The binder covers a patch of helices and loops on the Rho termination factor N-terminal domain-containing protein from unclassified Cellulosilyticum, a surface with lysines on one side and an aspartate- and histidine-bearing helix on the other. The binder is an antibody Fv, whose complementarity-determining regions (CDRs) supply the contacts.

Target sequence, possibly one domain of the protein: MIIKALAKISIRQNGEIVTYVNGQEFEVSEEDAKRLIVLKVAENLDEANHNGQDNNNGYQDGDGYLSVKELEKMKKQDLVDYANTIGLELDFATKQPDLVHAITDYIEELNDDQL

Starting design: VH: DVQLQESGPSLVKPSQTLSLTCSVTGDSVTDREWSWIRKFPGNRLEYMGFVDDQGQAYYNPSLKSRISITRDTSKNQYYLDLNSVTTEDTATYYCANDWGEYWGQGTLVTVSA VL: DIVLTQSPATLSVTPGNSVSLSCRASQSIGSYLHWYQQKSHESPRLLIKYATTLESGIPSRFSGSGSGTDFTLSINSVETEDFGMYFCQQSRSTGYTFGGGTKLEIK

The predicted pose of the binder on its target:
Amino acid sequence: MIIKALAKISIRQNGEIVTYVNGQEFEVSEEDAKRLIVLKVAENLDEANHNGQDNNNGYQDGDGYLSVKELEKMKKQDLVDYANTIGLELDFATKQPDLVHAITDYIEELNDDQL
Amino acid sequence: DVQLQESGPSLVKPSQTLSLTCSVTGDSVTDREWSWIRKFPGNRLEYMGFVDDQGQAYYNPSLKSRISITRDTSKNQYYLDLNSVTTEDTATYYCANDWGEYWGQGTLVTVSA
Amino acid sequence: DIVLTQSPATLSVTPGNSVSLSCRASQSIGSYLHWYQQKSHESPRLLIKYATTLESGIPSRFSGSGSGTDFTLSINSVETEDFGMYFCQQSRSTGYTFGGGTKLEIK
């Protein structure tokens, strides 16, 4: 299934971690595609295939990750799943605010690599 | 605006169960994680445990055999049950969200014969 | 168990001066440390989350620093409303232990 990233995504494919950036189209299993679309970090290319006019919004702003405000509204399972989409493995037993903190810290590390 | 209020008995006899209620307004007990903390005489604080957004409870290992934290989503309340109390359980009991962005006023519980 | 040691136990200060309160962890807790204030007859009040993040509504004269095992709460130009107890708490381990507290009192 071919989907389009709406944020930075790091997933394990064939034993390796592959990173896709905002706006990038890529192929994954249907199971992975469904999960990424539910988390709103990717969109179905068929839904975006109207006239090729769907990629000129906020994708050009910010760092491409979910904000602290967005993360704070998420349930624990969704936080753990989101962390996996950016290459961070978290323990579900961790308190929800600490999951948000761990994700935010990790995102800061990823952004420092780009500086 | 989130508000928390503890309620329950102020006096409990040794060997009984201490039962407290926290009533929450301004937020749903299903949307956050909800804690019990107590303060002993002498300014010692102890984190007792919490219930998460799915209703799963997590306890301080020192209390695991005696403590139960539950919730009632229809009443927007969560509860503390502490079994087999002794005079060493005399403390002010607080309910709080997450890491204490909001606290109840606290309730003093005395364990005495 | 992770033990948090706060020092000094009591700190006397004249309003207008600056102070630092110490919290030392028995093992590394990363940035998983929180600071609370508790005045007489009040509930605890969260000041700082995750060692350095100032909680909304807390005056900017409060700041936190440190990571790992050594943490500091700083109060720049202490005001009369700042006197009371200060506690640190770790969230690295499920015990979520508190320090013994520092009493900040008027000199």

Residues are numbered sequentially along each chain, rather than by an antibody scheme. Nothing here is measured in a laboratory: every structure is computed, and each effect is judged from the modelled interface. Each trial is compared with the current lead, initially the starting design.

## Trial 1: heavy-chain 33

Problem: What does heavy-chain p.Glu33Gln do in CDR-H1?

Solution: The predicted effect is neutral, so the swap is not kept. Glutamine still rests against target Lys95 and Gln96, but loses glutamate's salt bridges to Lys76 and Lys95 and its hydrogen bond to the Gln96 backbone. Light-chain Ser91 also releases target Asp98. New hydrogen bonds may compensate, from heavy-chain Ser35 and Tyr47 to target Lys95 and from heavy-chain Tyr58 to target Lys76.

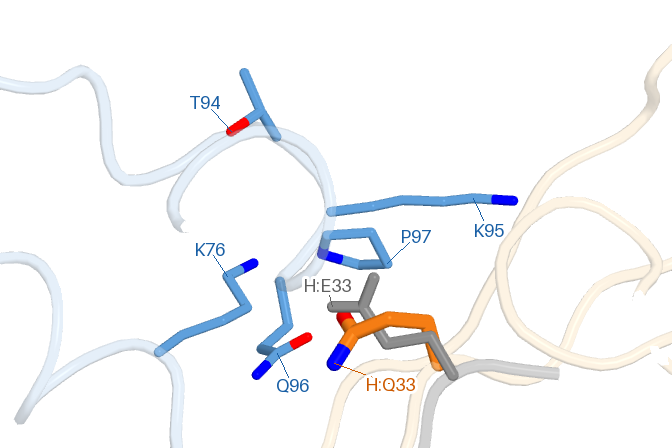
Heavy-chain p.Glu33Gln near target Lys76, Lys95 and Gln96, with the old side chain gray, the new one orange and target residues blue. Throughout, dashed lines are the polar contacts of just the one model drawn; the text goes by what most predictions agree on, which may be fewer bonds.

## Trial 2: light-chain 52

Problem: How does light-chain p.Thr52Ser in CDR-L2 fare?

Solution: Binding is predicted to stay about the same, and the current lead stands. Neither residue touches the target consistently, so losing a methyl group probably matters little, although heavy-chain Asp52 settles against target Lys76.

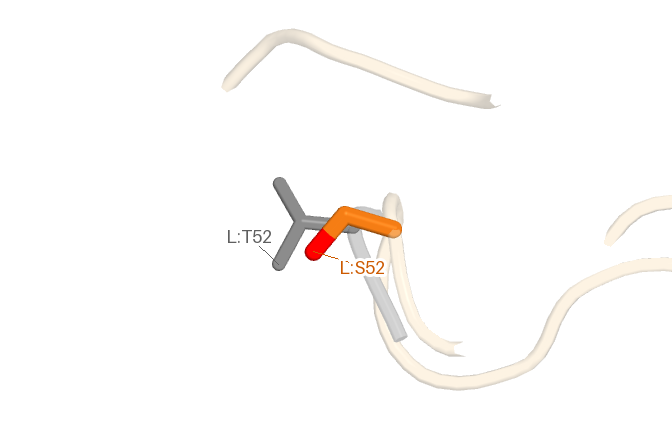
Light-chain p.Thr52Ser, with no target residue near enough to draw.

## Trial 3: heavy-chain 52

Problem: What follows from heavy-chain p.Asp52Ser in CDR-H2?

Solution: The swap has a neutral predicted effect and is set aside. Aspartate forms a salt bridge with target Lys76, which serine only grazes. This charge pair seems dispensable, perhaps because heavy-chain Glu33 can serve the same lysine.

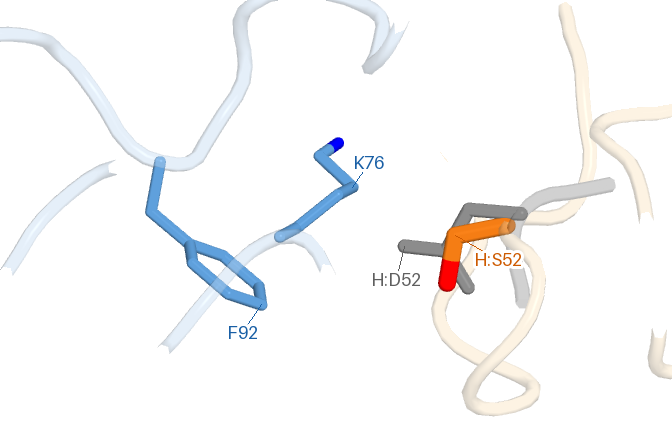
Heavy-chain p.Asp52Ser beside target Lys76 and Phe92.

## Trial 4: heavy-chain 53

Problem: What happens with heavy-chain p.Asp53Tyr in CDR-H2?

Solution: It is predicted to impair binding, so aspartate stays. That residue only brushes target Lys75 and Lys76, yet the tyrosine variant cannot be placed reliably on the target. A small acid may suit these lysines better than a bulky ring, though the contacts cannot confirm this.

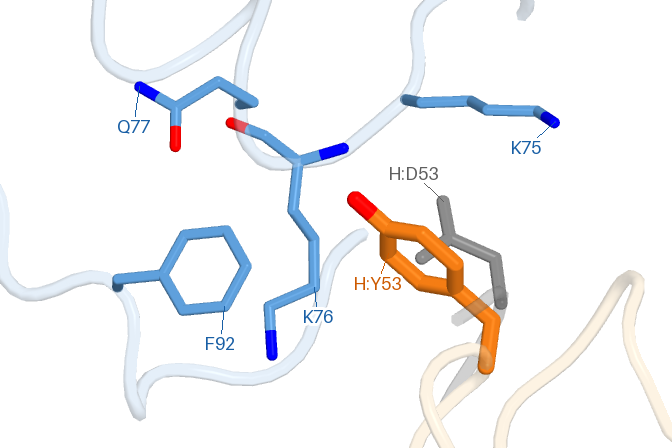
Heavy-chain p.Asp53Tyr near target Lys75, Lys76, Gln77 and Phe92.

## Trial 5: light-chain 91

Problem: What is the effect of light-chain p.Ser91Tyr in CDR-L3?

Solution: The predicted effect is negative, and the swap is dropped. Serine hydrogen-bonds to target Asp98; with tyrosine, the binder's position becomes uncertain. Both have a hydroxyl, but tyrosine carries it on a large ring that may not fit.

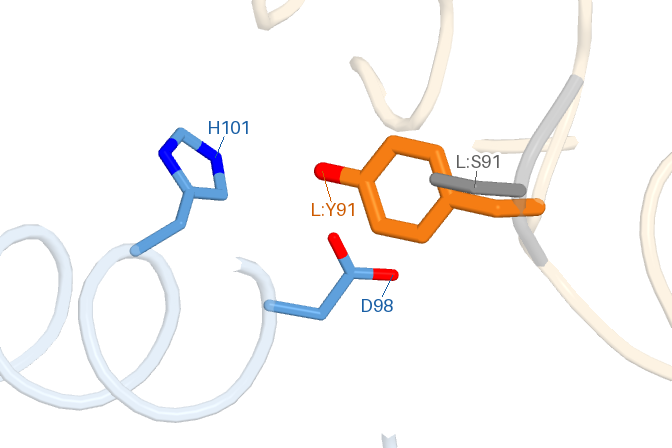
Light-chain p.Ser91Tyr, overlaid on the earlier design's pose, near target Asp98 and His101.

## Trial 6: light-chain 50

Problem: How does light-chain p.Tyr50Asp in CDR-L2 affect the design?

Solution: Aspartate is predicted to impair binding and is not adopted. Tyrosine lies against target Asp98 and His101, and hydrogen-bonds to the Asp98 side chain and the backbone of Pro97 and Asp98. The variant yields no dependable arrangement, plausibly because it loses the ring and its reach while bringing negative charge toward Asp98.

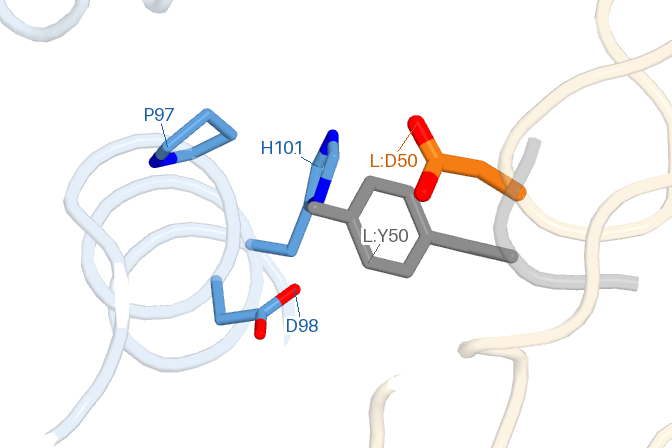
Light-chain p.Tyr50Asp beside target Pro97, Asp98 and His101.

## Trial 7: heavy-chain 50 and light-chain 91

Problem: What comes of heavy-chain p.Phe50Glu + light-chain p.Ser91Lys, in CDR-H2 and CDR-L3?

Solution: Together they have a negative predicted effect, and neither is kept. In the current lead, the phenylalanine leans on target Lys95 and the serine bonds to target Asp98. Each new charge is opposite to its target neighbour's, yet no convincing complex emerges. Lost packing or crowding could be responsible, and the swaps cannot be judged separately.

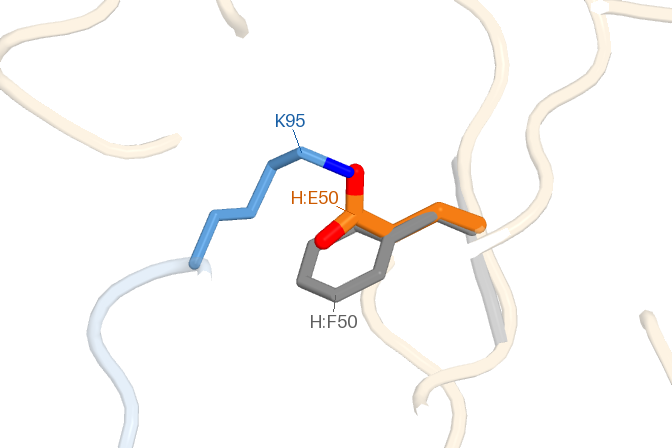
Heavy-chain p.Phe50Glu, overlaid on the earlier design's pose, beside target Lys95.

## Trial 8: heavy-chain 54 and light-chain 50

Problem: What does heavy-chain p.Gln54Val + light-chain p.Tyr50Asn do in CDR-H2 and CDR-L2?

Solution: The pair is predicted to impair binding and is discarded. The glutamine only skims target Gln77 and Phe92, whereas the tyrosine holds target Pro97, Asp98 and His101. The variant's placement is unresolved. Trial 6 makes the missing tyrosine the likelier cause, but valine may contribute.

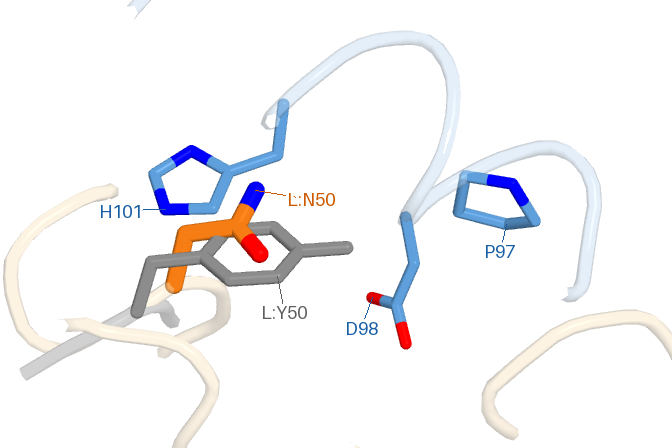
Light-chain p.Tyr50Asn near target Pro97, Asp98 and His101.

## Trial 9: light-chain 32

Problem: How does the design respond to light-chain p.Tyr32Glu in CDR-L1?

Solution: The predicted effect is negative, leaving the current lead in place. Tyrosine sits against target Asp98 and His101, while the glutamate variant has no trustworthy binding geometry. Trading a broad ring for an acid beside Asp98 probably costs packing and adds repulsion.

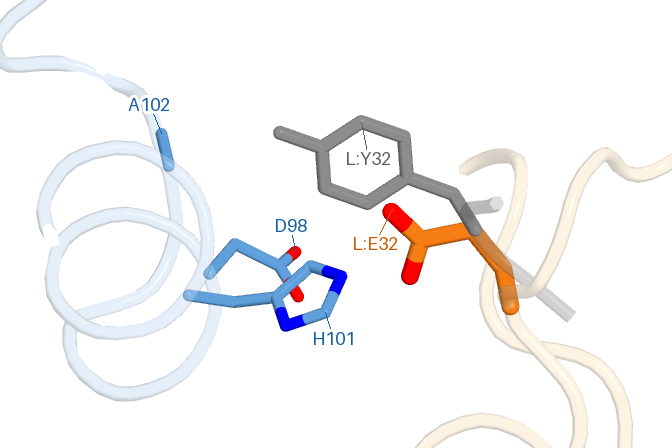
Light-chain p.Tyr32Glu near target Asp98, His101 and Ala102.

## Trial 10: heavy-chain 54

Problem: What happens with heavy-chain p.Gln54Arg in CDR-H2?

Solution: This swap is predicted to improve binding, and the variant becomes the current lead. Where glutamine hardly reaches target Gln77 and Phe92, arginine lies against Phe92. Its long chain and flat, charged tip suit an aromatic partner, which may explain the gain.

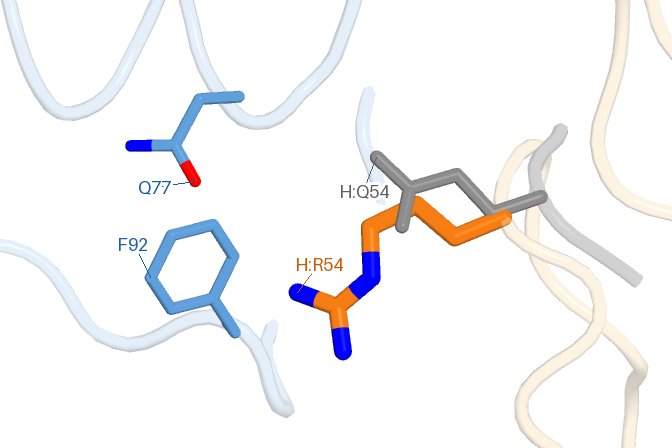
Heavy-chain p.Gln54Arg beside target Gln77 and Phe92.

## Trial 11: light-chain 32

Problem: What follows from light-chain p.Tyr32Phe in CDR-L1?

Solution: The predicted effect is positive, and phenylalanine joins the current lead. The ring still covers target Asp98 and His101 and now meets Ala102, whose methyl group may prefer a neighbour without a hydroxyl.

Elsewhere, heavy-chain Phe50 and light-chain Thr94 reach target Ala93, and light-chain Tyr96 hydrogen-bonds to the target Lys95 backbone. Heavy-chain Glu33 loses its salt bridge to that lysine, heavy-chain Trp99 its packing there, and heavy-chain Asp53 a hydrogen bond to the target Lys76 backbone. The benefit may therefore extend beyond the ring itself.

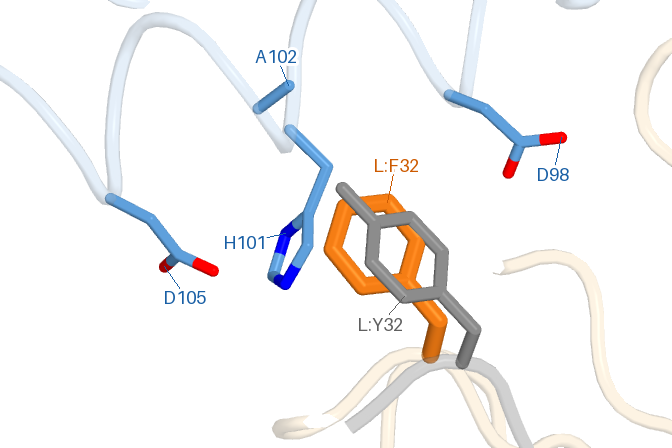
Light-chain p.Tyr32Phe near target Asp98, His101, Ala102 and Asp105.

## Trial 12: heavy-chain 35

Problem: How does heavy-chain p.Ser35Pro in CDR-H1 fare?

Solution: Proline is predicted to impair binding severely, so serine stays. Either residue makes only glancing contact with target Lys95. Heavy-chain Phe50 leaves target Ala93, while heavy-chain Arg32 and Asp52 gain contact with target Gln96 and Lys76, respectively. These shifts do not explain so large a loss; proline, lacking a backbone NH, may disturb the strand supporting the loop.

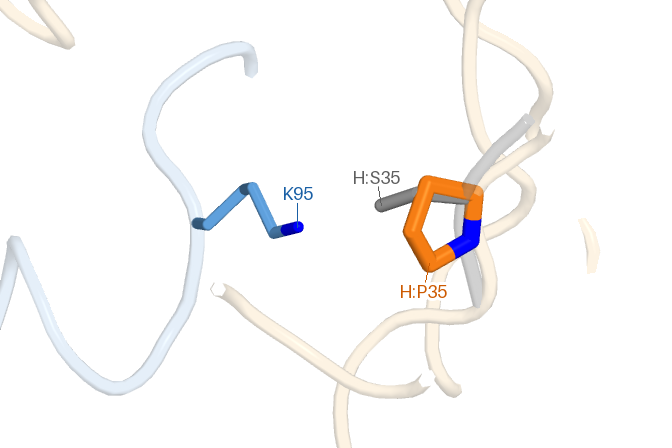
Heavy-chain p.Ser35Pro near target Lys95.

## Trial 13: light-chain 91

Problem: What does light-chain p.Ser91Asn do in CDR-L3?

Solution: Its predicted effect is negative, and it is not retained. Asparagine presses against target Asp98 without making serine's hydrogen bond. Alongside the tyrosine and lysine variants, this suggests a tight space suited to a small hydroxyl.

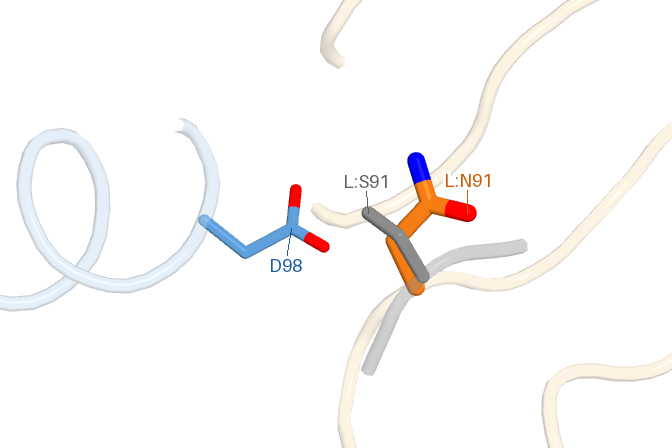
Light-chain p.Ser91Asn beside target Asp98.

## Trial 14: light-chain 50

Problem: What is the effect of light-chain p.Tyr50Arg in CDR-L2?

Solution: The predicted effect is strongly negative, so tyrosine remains. It bonds to target Pro97 and Asp98 and rests on His101, whereas the arginine variant cannot be positioned with confidence. With acidic, neutral and basic replacements all in poorer designs, the ring and hydroxyl appear to matter more than charge.

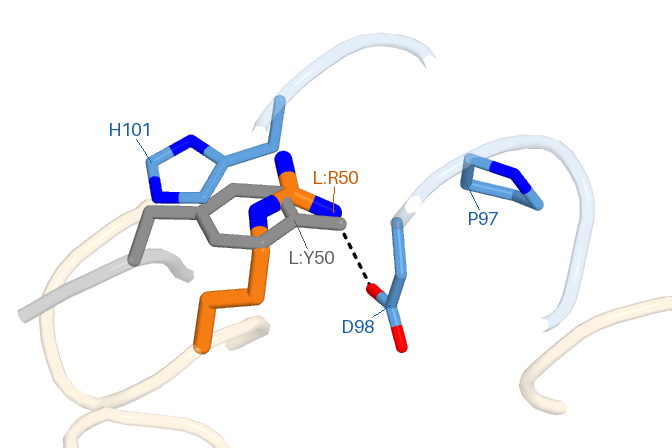
Light-chain p.Tyr50Arg near target Pro97, Asp98 and His101.

## Trial 15: heavy-chain 99

Problem: What comes of heavy-chain p.Trp99Lys in CDR-H3?

Solution: Lysine is predicted to improve binding and enters the current lead. Tryptophan lies against target Glu72 and Pro97; lysine keeps only the Pro97 contact, so the contacts alone do not explain the gain. Attraction to the nearby Glu72 is plausible, though no steady salt bridge appears in this trial.

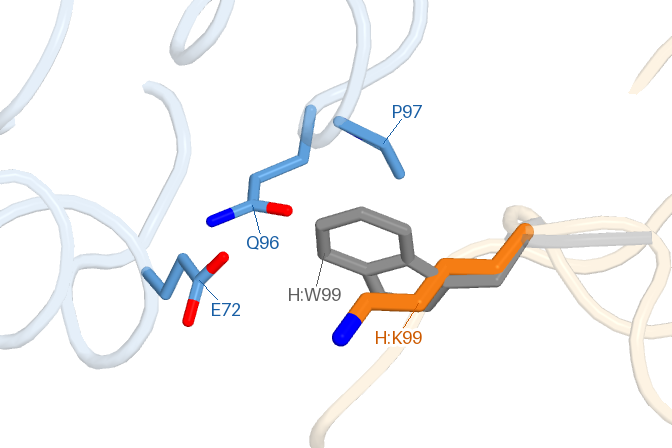
Heavy-chain p.Trp99Lys near target Glu72, Gln96 and Pro97.

## Trial 16: light-chain 32

Problem: How does light-chain p.Phe32Asn in CDR-L1 affect the design?

Solution: The swap is predicted to impair binding and is dropped. Asparagine exchanges the ring's packing against target Asp98, His101 and Ala102 for a hydrogen bond to the Asp98 backbone. Heavy-chain Ser35 and Tyr47 gain bonds to target Lys95, and heavy-chain Phe50 meets target Thr94, but heavy-chain Glu33, Asp53 and Arg54 lose packing against target Gln96, Lys75 and Phe92, respectively. As with glutamate, a polar group seems a poor substitute for the ring.

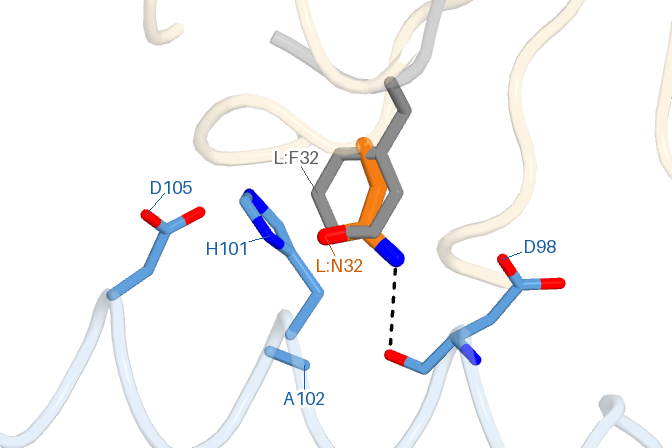
Light-chain p.Phe32Asn near target Asp98, His101, Ala102 and Asp105.

## Trial 17: heavy-chain 33 and light-chain 31

Problem: What happens with heavy-chain p.Glu33Asp + light-chain p.Ser31Thr, in CDR-H1 and CDR-L1?

Solution: The combination is predicted to improve binding, and both swaps are kept. The shorter aspartate gives up the salt bridge to target Lys76 and packing against Gln96, but still touches Lys95 and bonds to the Gln96 backbone. Threonine keeps serine's hydrogen bond to target His101 and adds one to Asp105. Heavy-chain Phe50 and light-chain Tyr96 now meet target Thr94, and heavy-chain Asp53 regains the target Lys76 backbone. These additions may outweigh the losses, but neither swap can be credited alone.

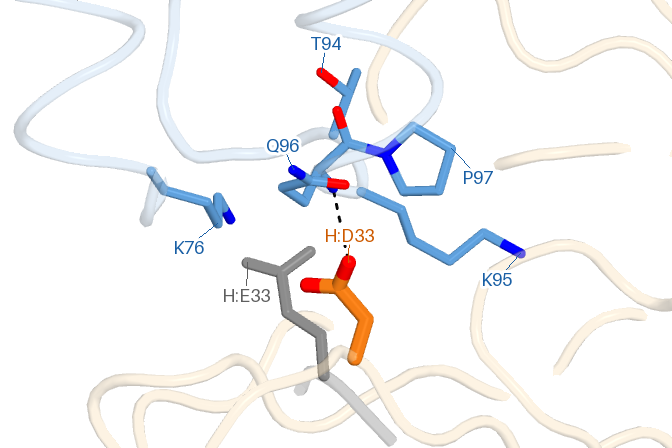
Heavy-chain p.Glu33Asp near target Lys76, Thr94, Lys95, Gln96 and Pro97.

## What the predictions favor

The best design overall carries heavy-chain p.Glu33Asp + p.Gln54Arg + p.Trp99Lys and light-chain p.Ser31Thr + p.Tyr32Phe. It is predicted to bind far better than the starting design, with moderate confidence in the modelled interface.

Final design: VH: DVQLQESGPSLVKPSQTLSLTCSVTGDSVTDRDWSWIRKFPGNRLEYMGFVDDRGQAYYNPSLKSRISITRDTSKNQYYLDLNSVTTEDTATYYCANDKGEYWGQGTLVTVSA VL: DIVLTQSPATLSVTPGNSVSLSCRASQSIGTFLHWYQQKSHESPRLLIKYATTLESGIPSRFSGSGSGTDFTLSINSVETEDFGMYFCQQSRSTGYTFGGGTKLEIK

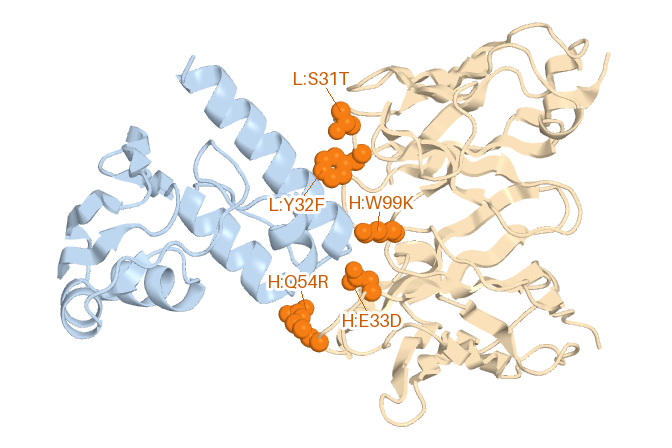
The whole final complex, with the target pale blue, the binder pale orange and side chains that differ from the start as orange spheres.

Along the target helix bearing Asp98, His101, Ala102 and Asp105, the predictions favor rings and hydroxyls on the light-chain: tyrosine at 50, phenylalanine at 32 and a small serine at 91. Light-chain Thr31 reaches His101 and Asp105, though it is tested only in a pair.

The target stretch from Phe92 to Lys95 takes aromatic cover from heavy-chain Phe50 and Tyr58 and light-chain Tyr96, and heavy-chain Arg54 is favored against Phe92 despite its like charge near target Lys76. Heavy-chain Asp31, Asp52 and Asp53 face target Lys75 and Lys76, and heavy-chain Asp33 meets target Lys95, although the charge at heavy-chain 33 or 52 appears individually expendable. Heavy-chain Lys99 lies against target Pro97 and, in the final model, forms a salt bridge with target Glu72.

The predictions argue against removing the rings at light-chain 32 and 50, enlarging light-chain 91, and placing tyrosine at heavy-chain 53 or proline at heavy-chain 35. An opposite charge alone is not expected to make up for a side chain that fits.